The target is ribose 5-phosphate isomerase from Clostridia.

Target sequence: MEYKDLKRYQYEKIIQILCQYNNIDENDIIPLLKDKECKYLLLLLLKSNKCTDEIILEEIMPSKTKTSIKYNFKKAEEKLYVNKDFREKYFEIQKIIKEII

Starting minibinder sequence: NPPPFTPEQLEDFTETAMNNMRRMLRQARESGRSVGAARRAVRAEWLKFLQKNGVGEEAQREFKRKLAAVN

Structure prediction before any mutation:
């Protein structure tokens, strides 16, 4: 198993867990990305678990510049800082993820 | 032949292995299976992956030390 194979596996698990948490079909990334809150959660969870390889980021934010990607991570981090409900949800999901990956 | 781990990748790989060890030791205790056998099996599997990625002997010793400290 190479390092990038490990990160790909972890990314797929994060998607599954986030889908389950939101009552969405397993591994269906499209509805997650349509909801800005879910997209921001996904970005933060991927960053926290070091699942931010270029291939993964291309799947989540296709055709986006590096500057645009950084902007989306910044907005997600700002929401985590200012919004208590979003922050509690993030930590709850991250705890579940750490028991699996 | 895969490329050698960067220091960041080695740290992340090691943390992942420690979390897996923790889970497998917990499962062994809960199921009444040998914790020592579980520790040896998990260590062997993760060390095999580490060695395939060109990690030097000093880093392998540190990896083994970190896994040995997991409870």
């Amino acid at each position: 198993m190479e390092y990038k194979d490990l990160k790909r596996y972890q990314y797929e698990k994060i998607i599954q867990i986030l889908c389950q948490y939101n009552n969405i079909d397993e591994n269906d990334i499209i509805p997650l990305l349509k909801d800005k809150e879910c997209k921001y959660l996904l970005l933060l969870l991927l960053k926290s678990n070091k699942c931010t390889d270029e291939i993964i980021l291309e799947e989540i934010m296709p055709s986006k510049t590096k500057t645009s990607i950084k902007y989306n991570f910044k907005k997600a981090e700002e929401k985590l800082y200012v919004n208590k409900d979003f922050r509690e949800k993030y930590f709850e999901i991250q705890k579940i993820i750490k028991e699996i990956i | 032949n895969p490329p050698p781990f960067t220091p960041e990748q080695l740290e992340d790989f090691t943390e992942t292995a420690m979390n897996n060890m923790r889970r497998m030791l917990r499962q062994a205790r809960e199921s009444g299976r040998s914790v020592g056998a579980a520790r040896r099996a998990v260590r062997a599997e993760w060390l095999k992956f580490l060695q395939k990625n060109g990690v030097g002997e000093e880093a392998q010793r540190e990896f083994k030390r970190k896994l040995a400290a997991v409870n």

All structures and outcomes here are computed predictions, and no binding has been measured.

## Round 1: F49L

If the binder takes on F49L, its engagement with the target will likely be preserved. In binder helix 2, leucine rests against target M1 just as phenylalanine does, which suggests that this contact does not need an aromatic ring. The starting design remains the running best.

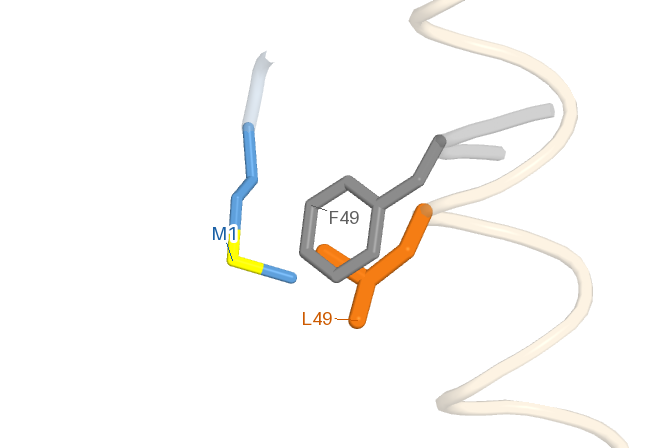
Binder F49L beside target M1, with the old side chain in gray, the new one in orange and the target in blue. Here and below, any dashes link polar atoms that lie close in one sampled model; the discussion ignores those that don't recur across predictions.

## Round 2: P2Y

Once P2Y is introduced, the predicted interaction strengthens. Proline in the binder's N-terminal loop touches only target E2, whereas tyrosine lies against both M1 and E2. The larger ring plausibly covers more of the target's N-terminus, and P2Y is carried forward.

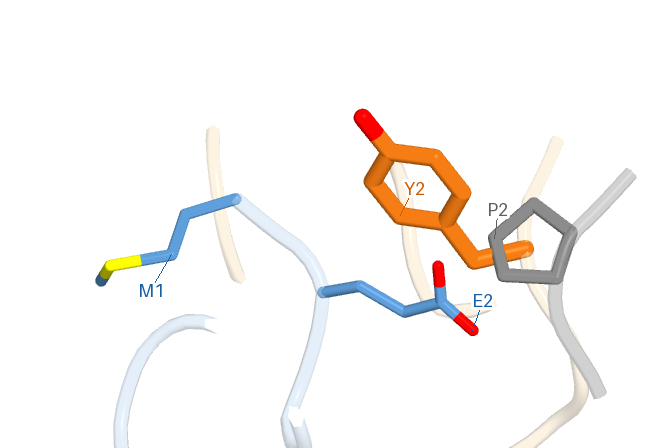
Binder P2Y with target M1 and E2.

## Round 3: T16I

The binder carrying T16I is predicted to fall far short of the running best. T16, in binder helix 1, sits against target L6 and hydrogen-bonds to target Q10; with isoleucine, no reliable bound arrangement emerges. Losing the hydroxyl, adding bulk or both may be responsible, and threonine stays.

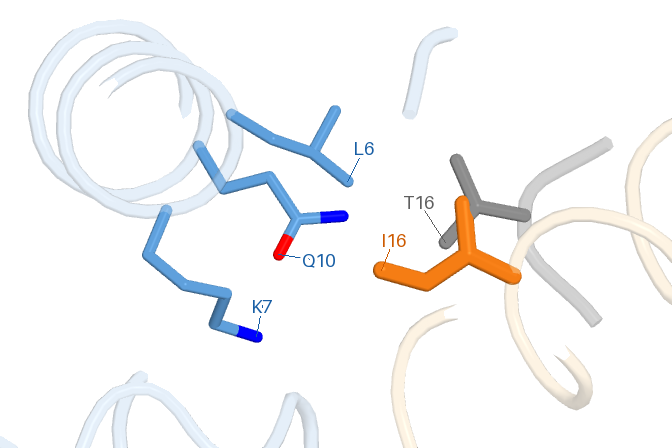
Binder T16I with target L6, K7 and Q10.

## Round 4: Q9M

The binding prediction for Q9M is a large loss. Q9 in binder helix 1 leans on target Y3, while the methionine variant cannot be placed on the target with confidence. Methionine has a similar reach, so the polar amide may matter, although glutamine's modelled contact is only packing.

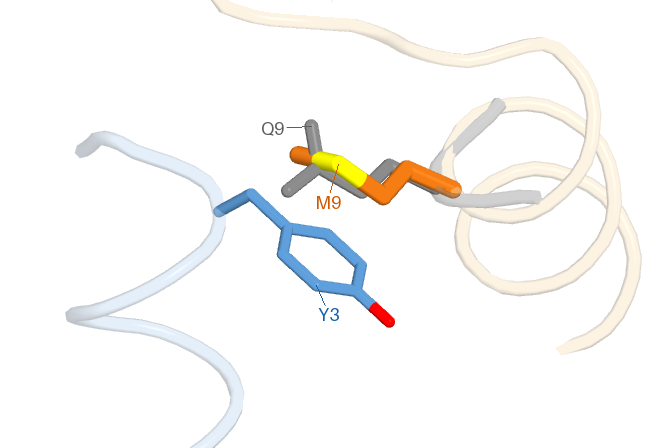
Binder Q9M beside target Y3.

## Round 5: N53I

With N53I, the interface is likely far worse than that of the running best. N53 in binder helix 2 hydrogen-bonds to the backbone of target M1. An isoleucine side chain cannot make that bond, which may be why the variant finds no convincing position on the target.

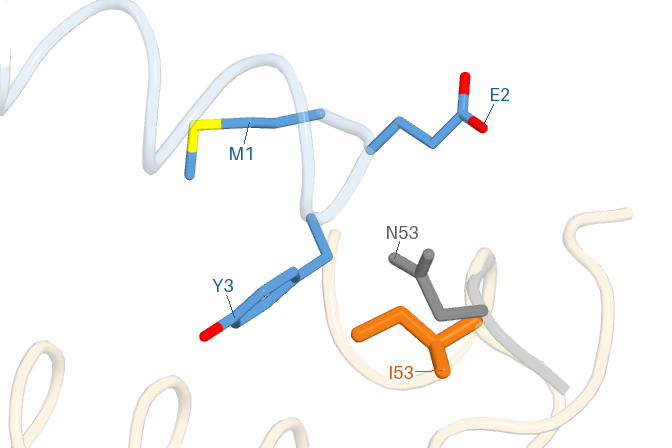
Binder N53I, laid onto the earlier design's pose, with target M1, E2 and Y3.

## Round 6: Q9V

If the binder takes on Q9V, its engagement will likely be severely impaired. Glutamine's contact with target Y3 gives way to a complex too uncertain to interpret. A short, branched hydrophobic residue fails as the long, flexible one does, so size alone seems an unlikely explanation.

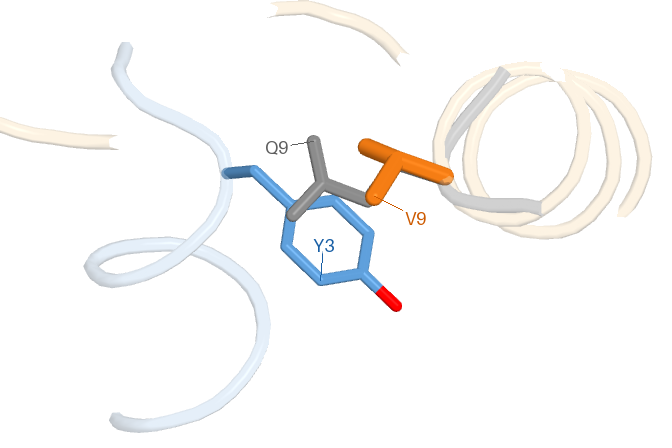
Binder Q9V, laid onto the earlier design's pose, with target Y3.

## Round 7: T16M

Once T16M is introduced, the modelled interaction weakens sharply. Threonine's contacts with target L6 and Q10 are replaced by no dependable binding mode. Like isoleucine, methionine is larger and lacks the hydroxyl, consistent with a preference for a small polar residue. The running best still carries only P2Y.

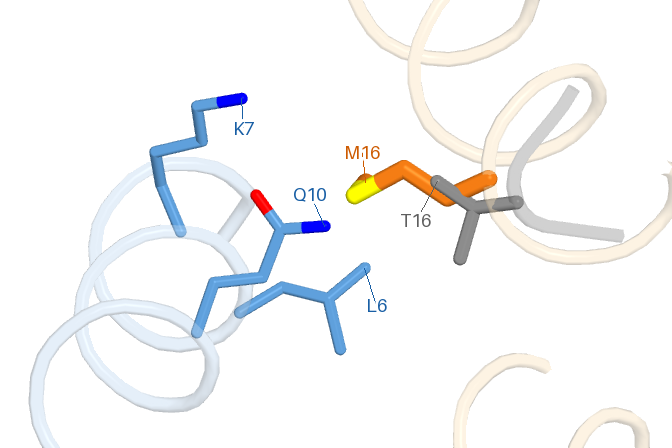
Binder T16M with target L6, K7 and Q10.

## Round 8: R23I

The binder carrying R23I is predicted to outperform the running best by a wide margin. R23 in binder helix 1 touches target E99 and hydrogen-bonds to the backbone of target I101. Isoleucine gives up that bond and nestles against target E99 and I100.

New hydrogen bonds appear nearby, from binder N19 to the backbone of target K98 and I101, and from binder R22 to the backbone of target K98. A compact hydrophobic side chain may let the target's C-terminal end settle where these neighbours can reach it. R23I is carried forward.

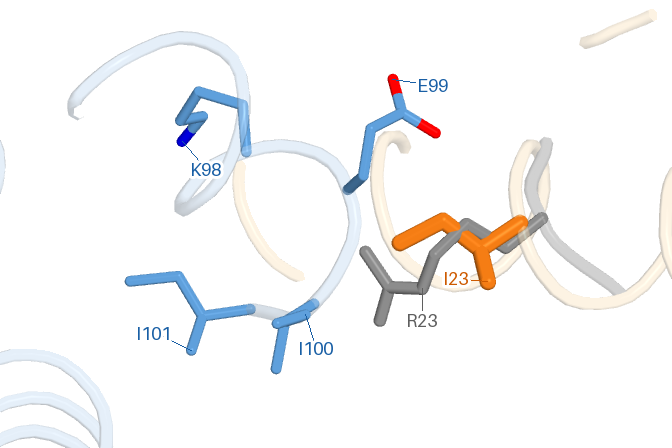
Binder R23I with target K98, E99, I100 and I101.

## Round 9: P3K

The binding prediction for P3K is essentially no change. Neither residue at this binder loop position keeps a steady hold on the target. Elsewhere, binder Y2 gains a hydrogen bond to the backbone of target M1 and binder E15 a salt bridge with target K50, without evident benefit. Proline stays.

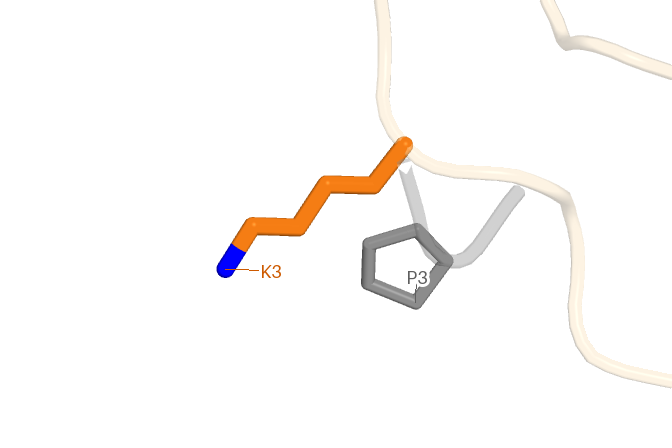
Binder P3K, with the old binder laid onto the new pose and no target residue near enough to draw.

## Round 10: F5M

With F5M, the interface is likely on a par with that of the running best. Methionine in the binder loop takes over phenylalanine's packing against target Y3, so either hydrophobic group appears adequate. Binder F13 gains a contact with target Y3, binder W46 one with target L6, and binder N53 a hydrogen bond to the backbone of target Y3. These bring no clear advantage, and F5 is retained.

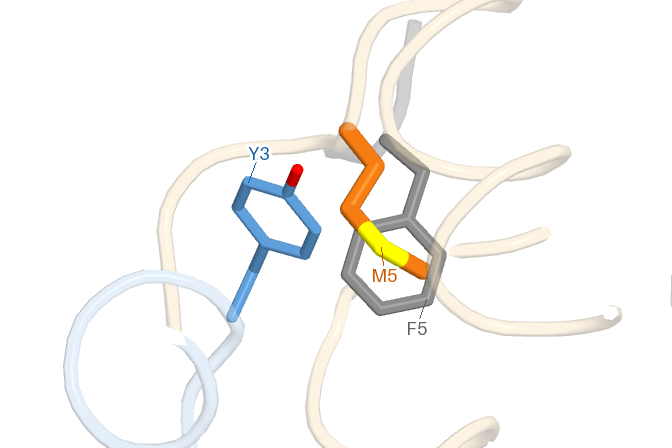
Binder F5M beside target Y3.

## Round 11: F13V

If the binder takes on F13V, its engagement will likely be enhanced. Phenylalanine in binder helix 1 contacts target L6, while valine meets target Y3 instead. Binder F49 picks up target E2 and L6, binder E15 forms a salt bridge with target K50, and binder W46 loses target M1. Removing the bulky ring may give the two helices room to repack against the target. F13V joins P2Y+R23I in the running best.

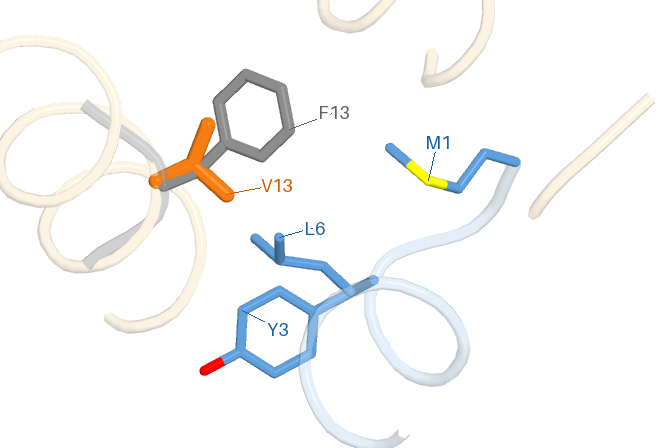
Binder F13V with target M1, Y3 and L6.

## Round 12: R26N

Once R26N is introduced, the predicted interaction persists largely unaltered. R26 in binder helix 1 forms a salt bridge with target E99, and asparagine makes no lasting target contact. The bridge therefore looks dispensable, but with nothing gained, arginine stays.

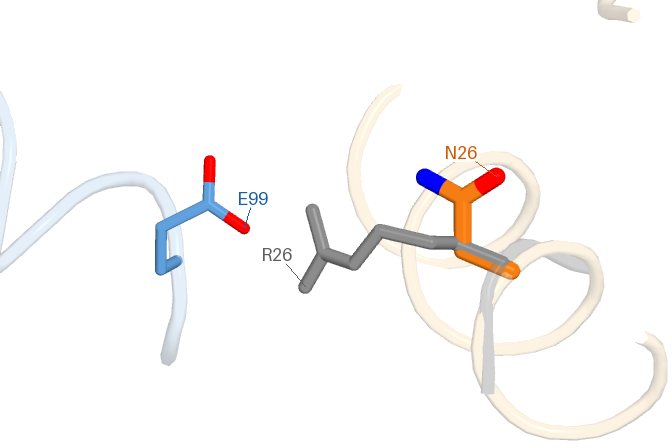
Binder R26N beside target E99.

## Round 13: Q9E

The binder carrying Q9E is expected to bind far less well than the running best. Glutamine packs against target Y3, but the variant docks differently, with glutamate only grazing target Q94, K95 and K98. The two side chains are nearly the same shape, which points to the added charge or the lost amide as the cause. Q9 is kept.

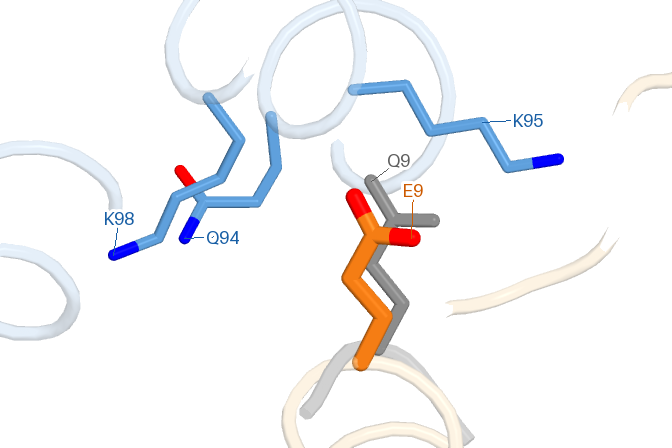
Binder Q9E with target Q94, K95 and K98, the old binder laid onto the new pose.

## Round 14: T16I

The binding prediction for T16I, now on the P2Y+F13V+R23I background, is a loss. Here threonine contacts only target L6, while isoleucine touches both L6 and Q10. The penalty is milder than in round 3, but these contacts do not explain it, since there is no hydrogen bond to target Q10 to lose. Extra nonpolar bulk may simply fit poorly, and T16 stays.

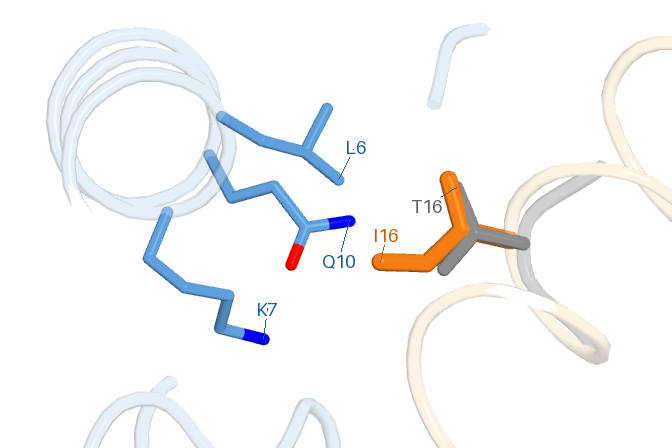
Binder T16I with target L6, K7 and Q10.

## Round 15: D12F

With D12F, the interface is likely much poorer than that of the running best. D12 in binder helix 1 hydrogen-bonds to target Y3, lies against target Y3 and K50, and forms a salt bridge with target K7. Phenylalanine can make neither polar interaction, and the binder shifts to a different pose with the ring against target L80, Y90 and F91. The aspartate probably helps fix the binder at its original site.

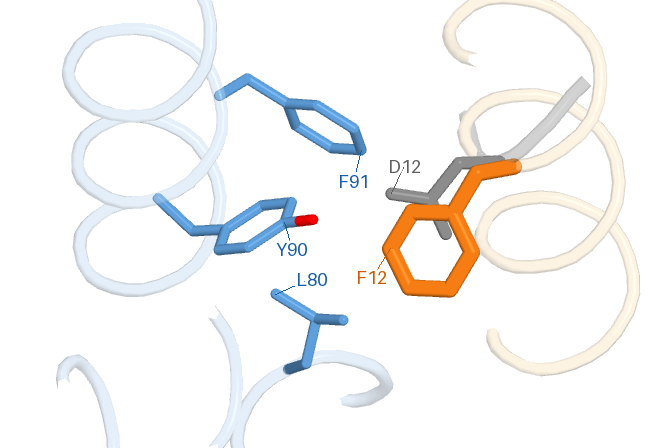
Binder D12F with target L80, Y90 and F91, the old binder laid onto the new pose.

## Round 16: Y2R

If the binder takes on Y2R, its engagement will likely be maintained. Arginine keeps tyrosine's hydrogen bond to the backbone of target M1 and its contact with target E2, but no longer packs against M1. An aromatic ring thus seems optional in this background. The running best keeps Y2.

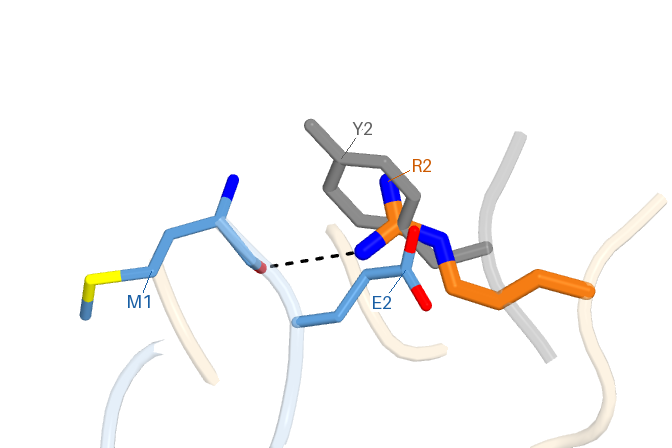
Binder Y2R with target M1 and E2.

## Round 17: R26L

Once R26L is introduced, the computed interaction weakens greatly. Leucine loses the salt bridge with target E99 and finds no stable contact in its place. Binder Y2 also stops packing against target M1, and binder E15 loses its bridge to target K50.

Because R26N gives up the same E99 bridge at no apparent cost, that loss alone cannot account for the result. A hydrophobic residue here may disturb how helix 1 sits, though the contacts do not show how. R26 stays.

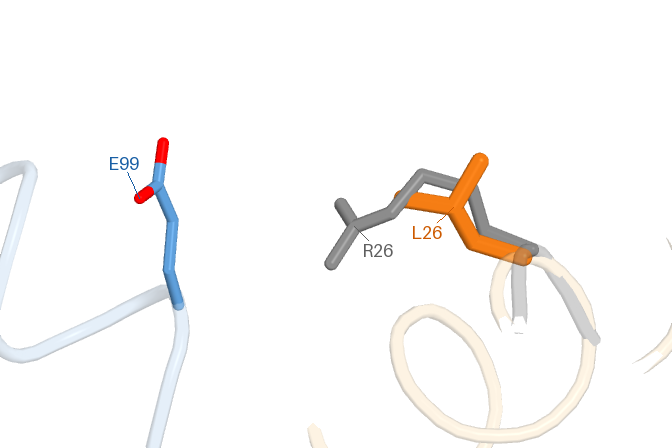
Binder R26L beside target E99.

## Round 18: Y2F

The binder carrying Y2F is predicted to roughly match the running best. Phenylalanine still covers target M1 and E2 but lacks the hydrogen bond to the M1 backbone. That bond appears to add little when the packing is intact, and tyrosine is retained.

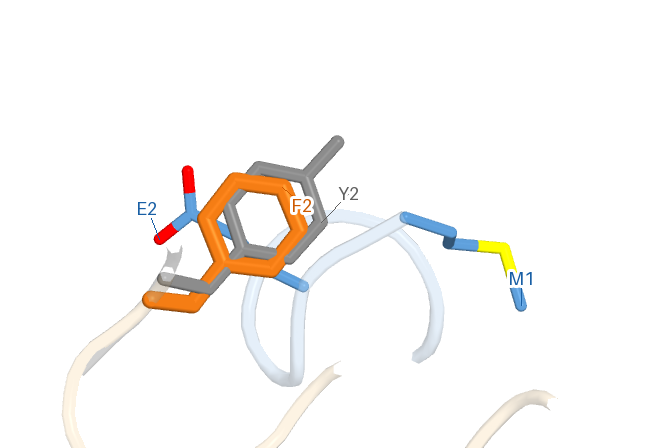
Binder Y2F with target M1 and E2.

## Round 19: V13Y

The binding prediction for V13Y is a large loss. Valine sits against target Y3, whereas tyrosine meets target F91 in a different binding arrangement. Together with the predicted gain from F13V, this suggests that a large ring fits poorly at binder position 13, and the hydroxyl may add to the problem. Valine stays.

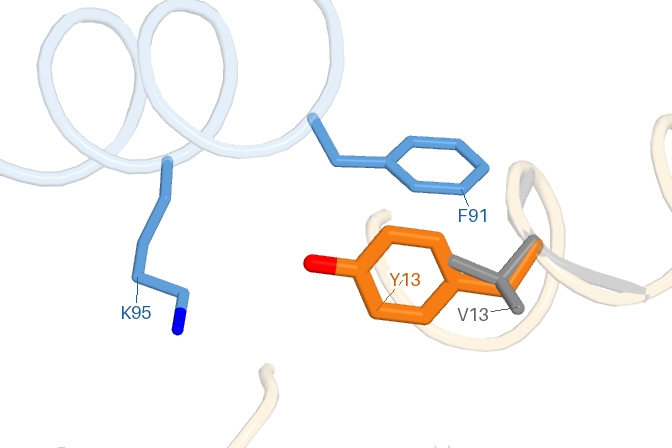
Binder V13Y with target F91 and K95, the old binder laid onto the new pose.

## The overall best design

The best design in the series carries P2Y+F13V+R23I. It is predicted to bind far better than the starting design, and its interface is modelled with confidence.

Final sequence: NYPPFTPEQLEDVTETAMNNMRIMLRQARESGRSVGAARRAVRAEWLKFLQKNGVGEEAQREFKRKLAAVN

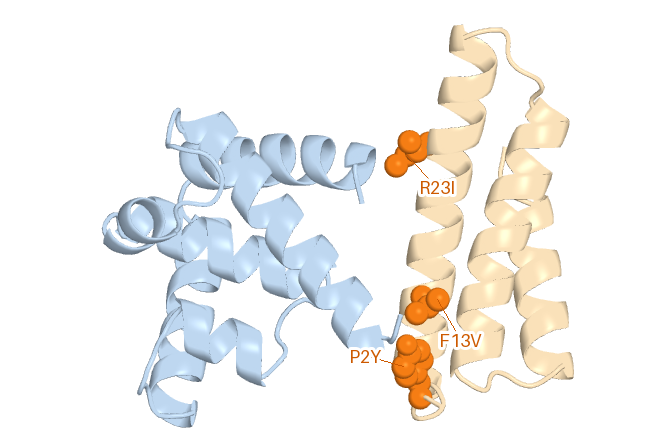
The whole final complex, with the target in pale blue, the binder in pale orange and the side chains that differ from the start as orange spheres.

## What this target wants from a binder

The predictions favor a binder that holds both ends of the target chain, mainly through helix 1. On the target's N-terminal side, they favor glutamine at binder position 9 against target Y3, and aspartate at 12 to engage target Y3 and K7. They also favor a small hydrophobic residue such as valine at binder position 13, threonine at 16 beside target L6, and asparagine at 53 to bond with the backbone of target M1. On the C-terminal side, they favor isoleucine at binder position 23 against target E99 and I100, with binder N19 and R22 bonding to the nearby target backbone.

Other binder positions allow more choice. Position 2 does better with tyrosine than proline and accepts phenylalanine or arginine. Phenylalanine can give way to methionine at 5 or leucine at 49, position 3 accepts lysine, and position 26 works with arginine or asparagine.

The predictions argue against methionine, valine or glutamate at binder position 9, aromatic rings at 13 and larger hydrophobic residues at 16. They also disfavor trading the polar residues at 12, 26 and 53 for hydrophobic ones, although each of those positions is tested with only one such replacement.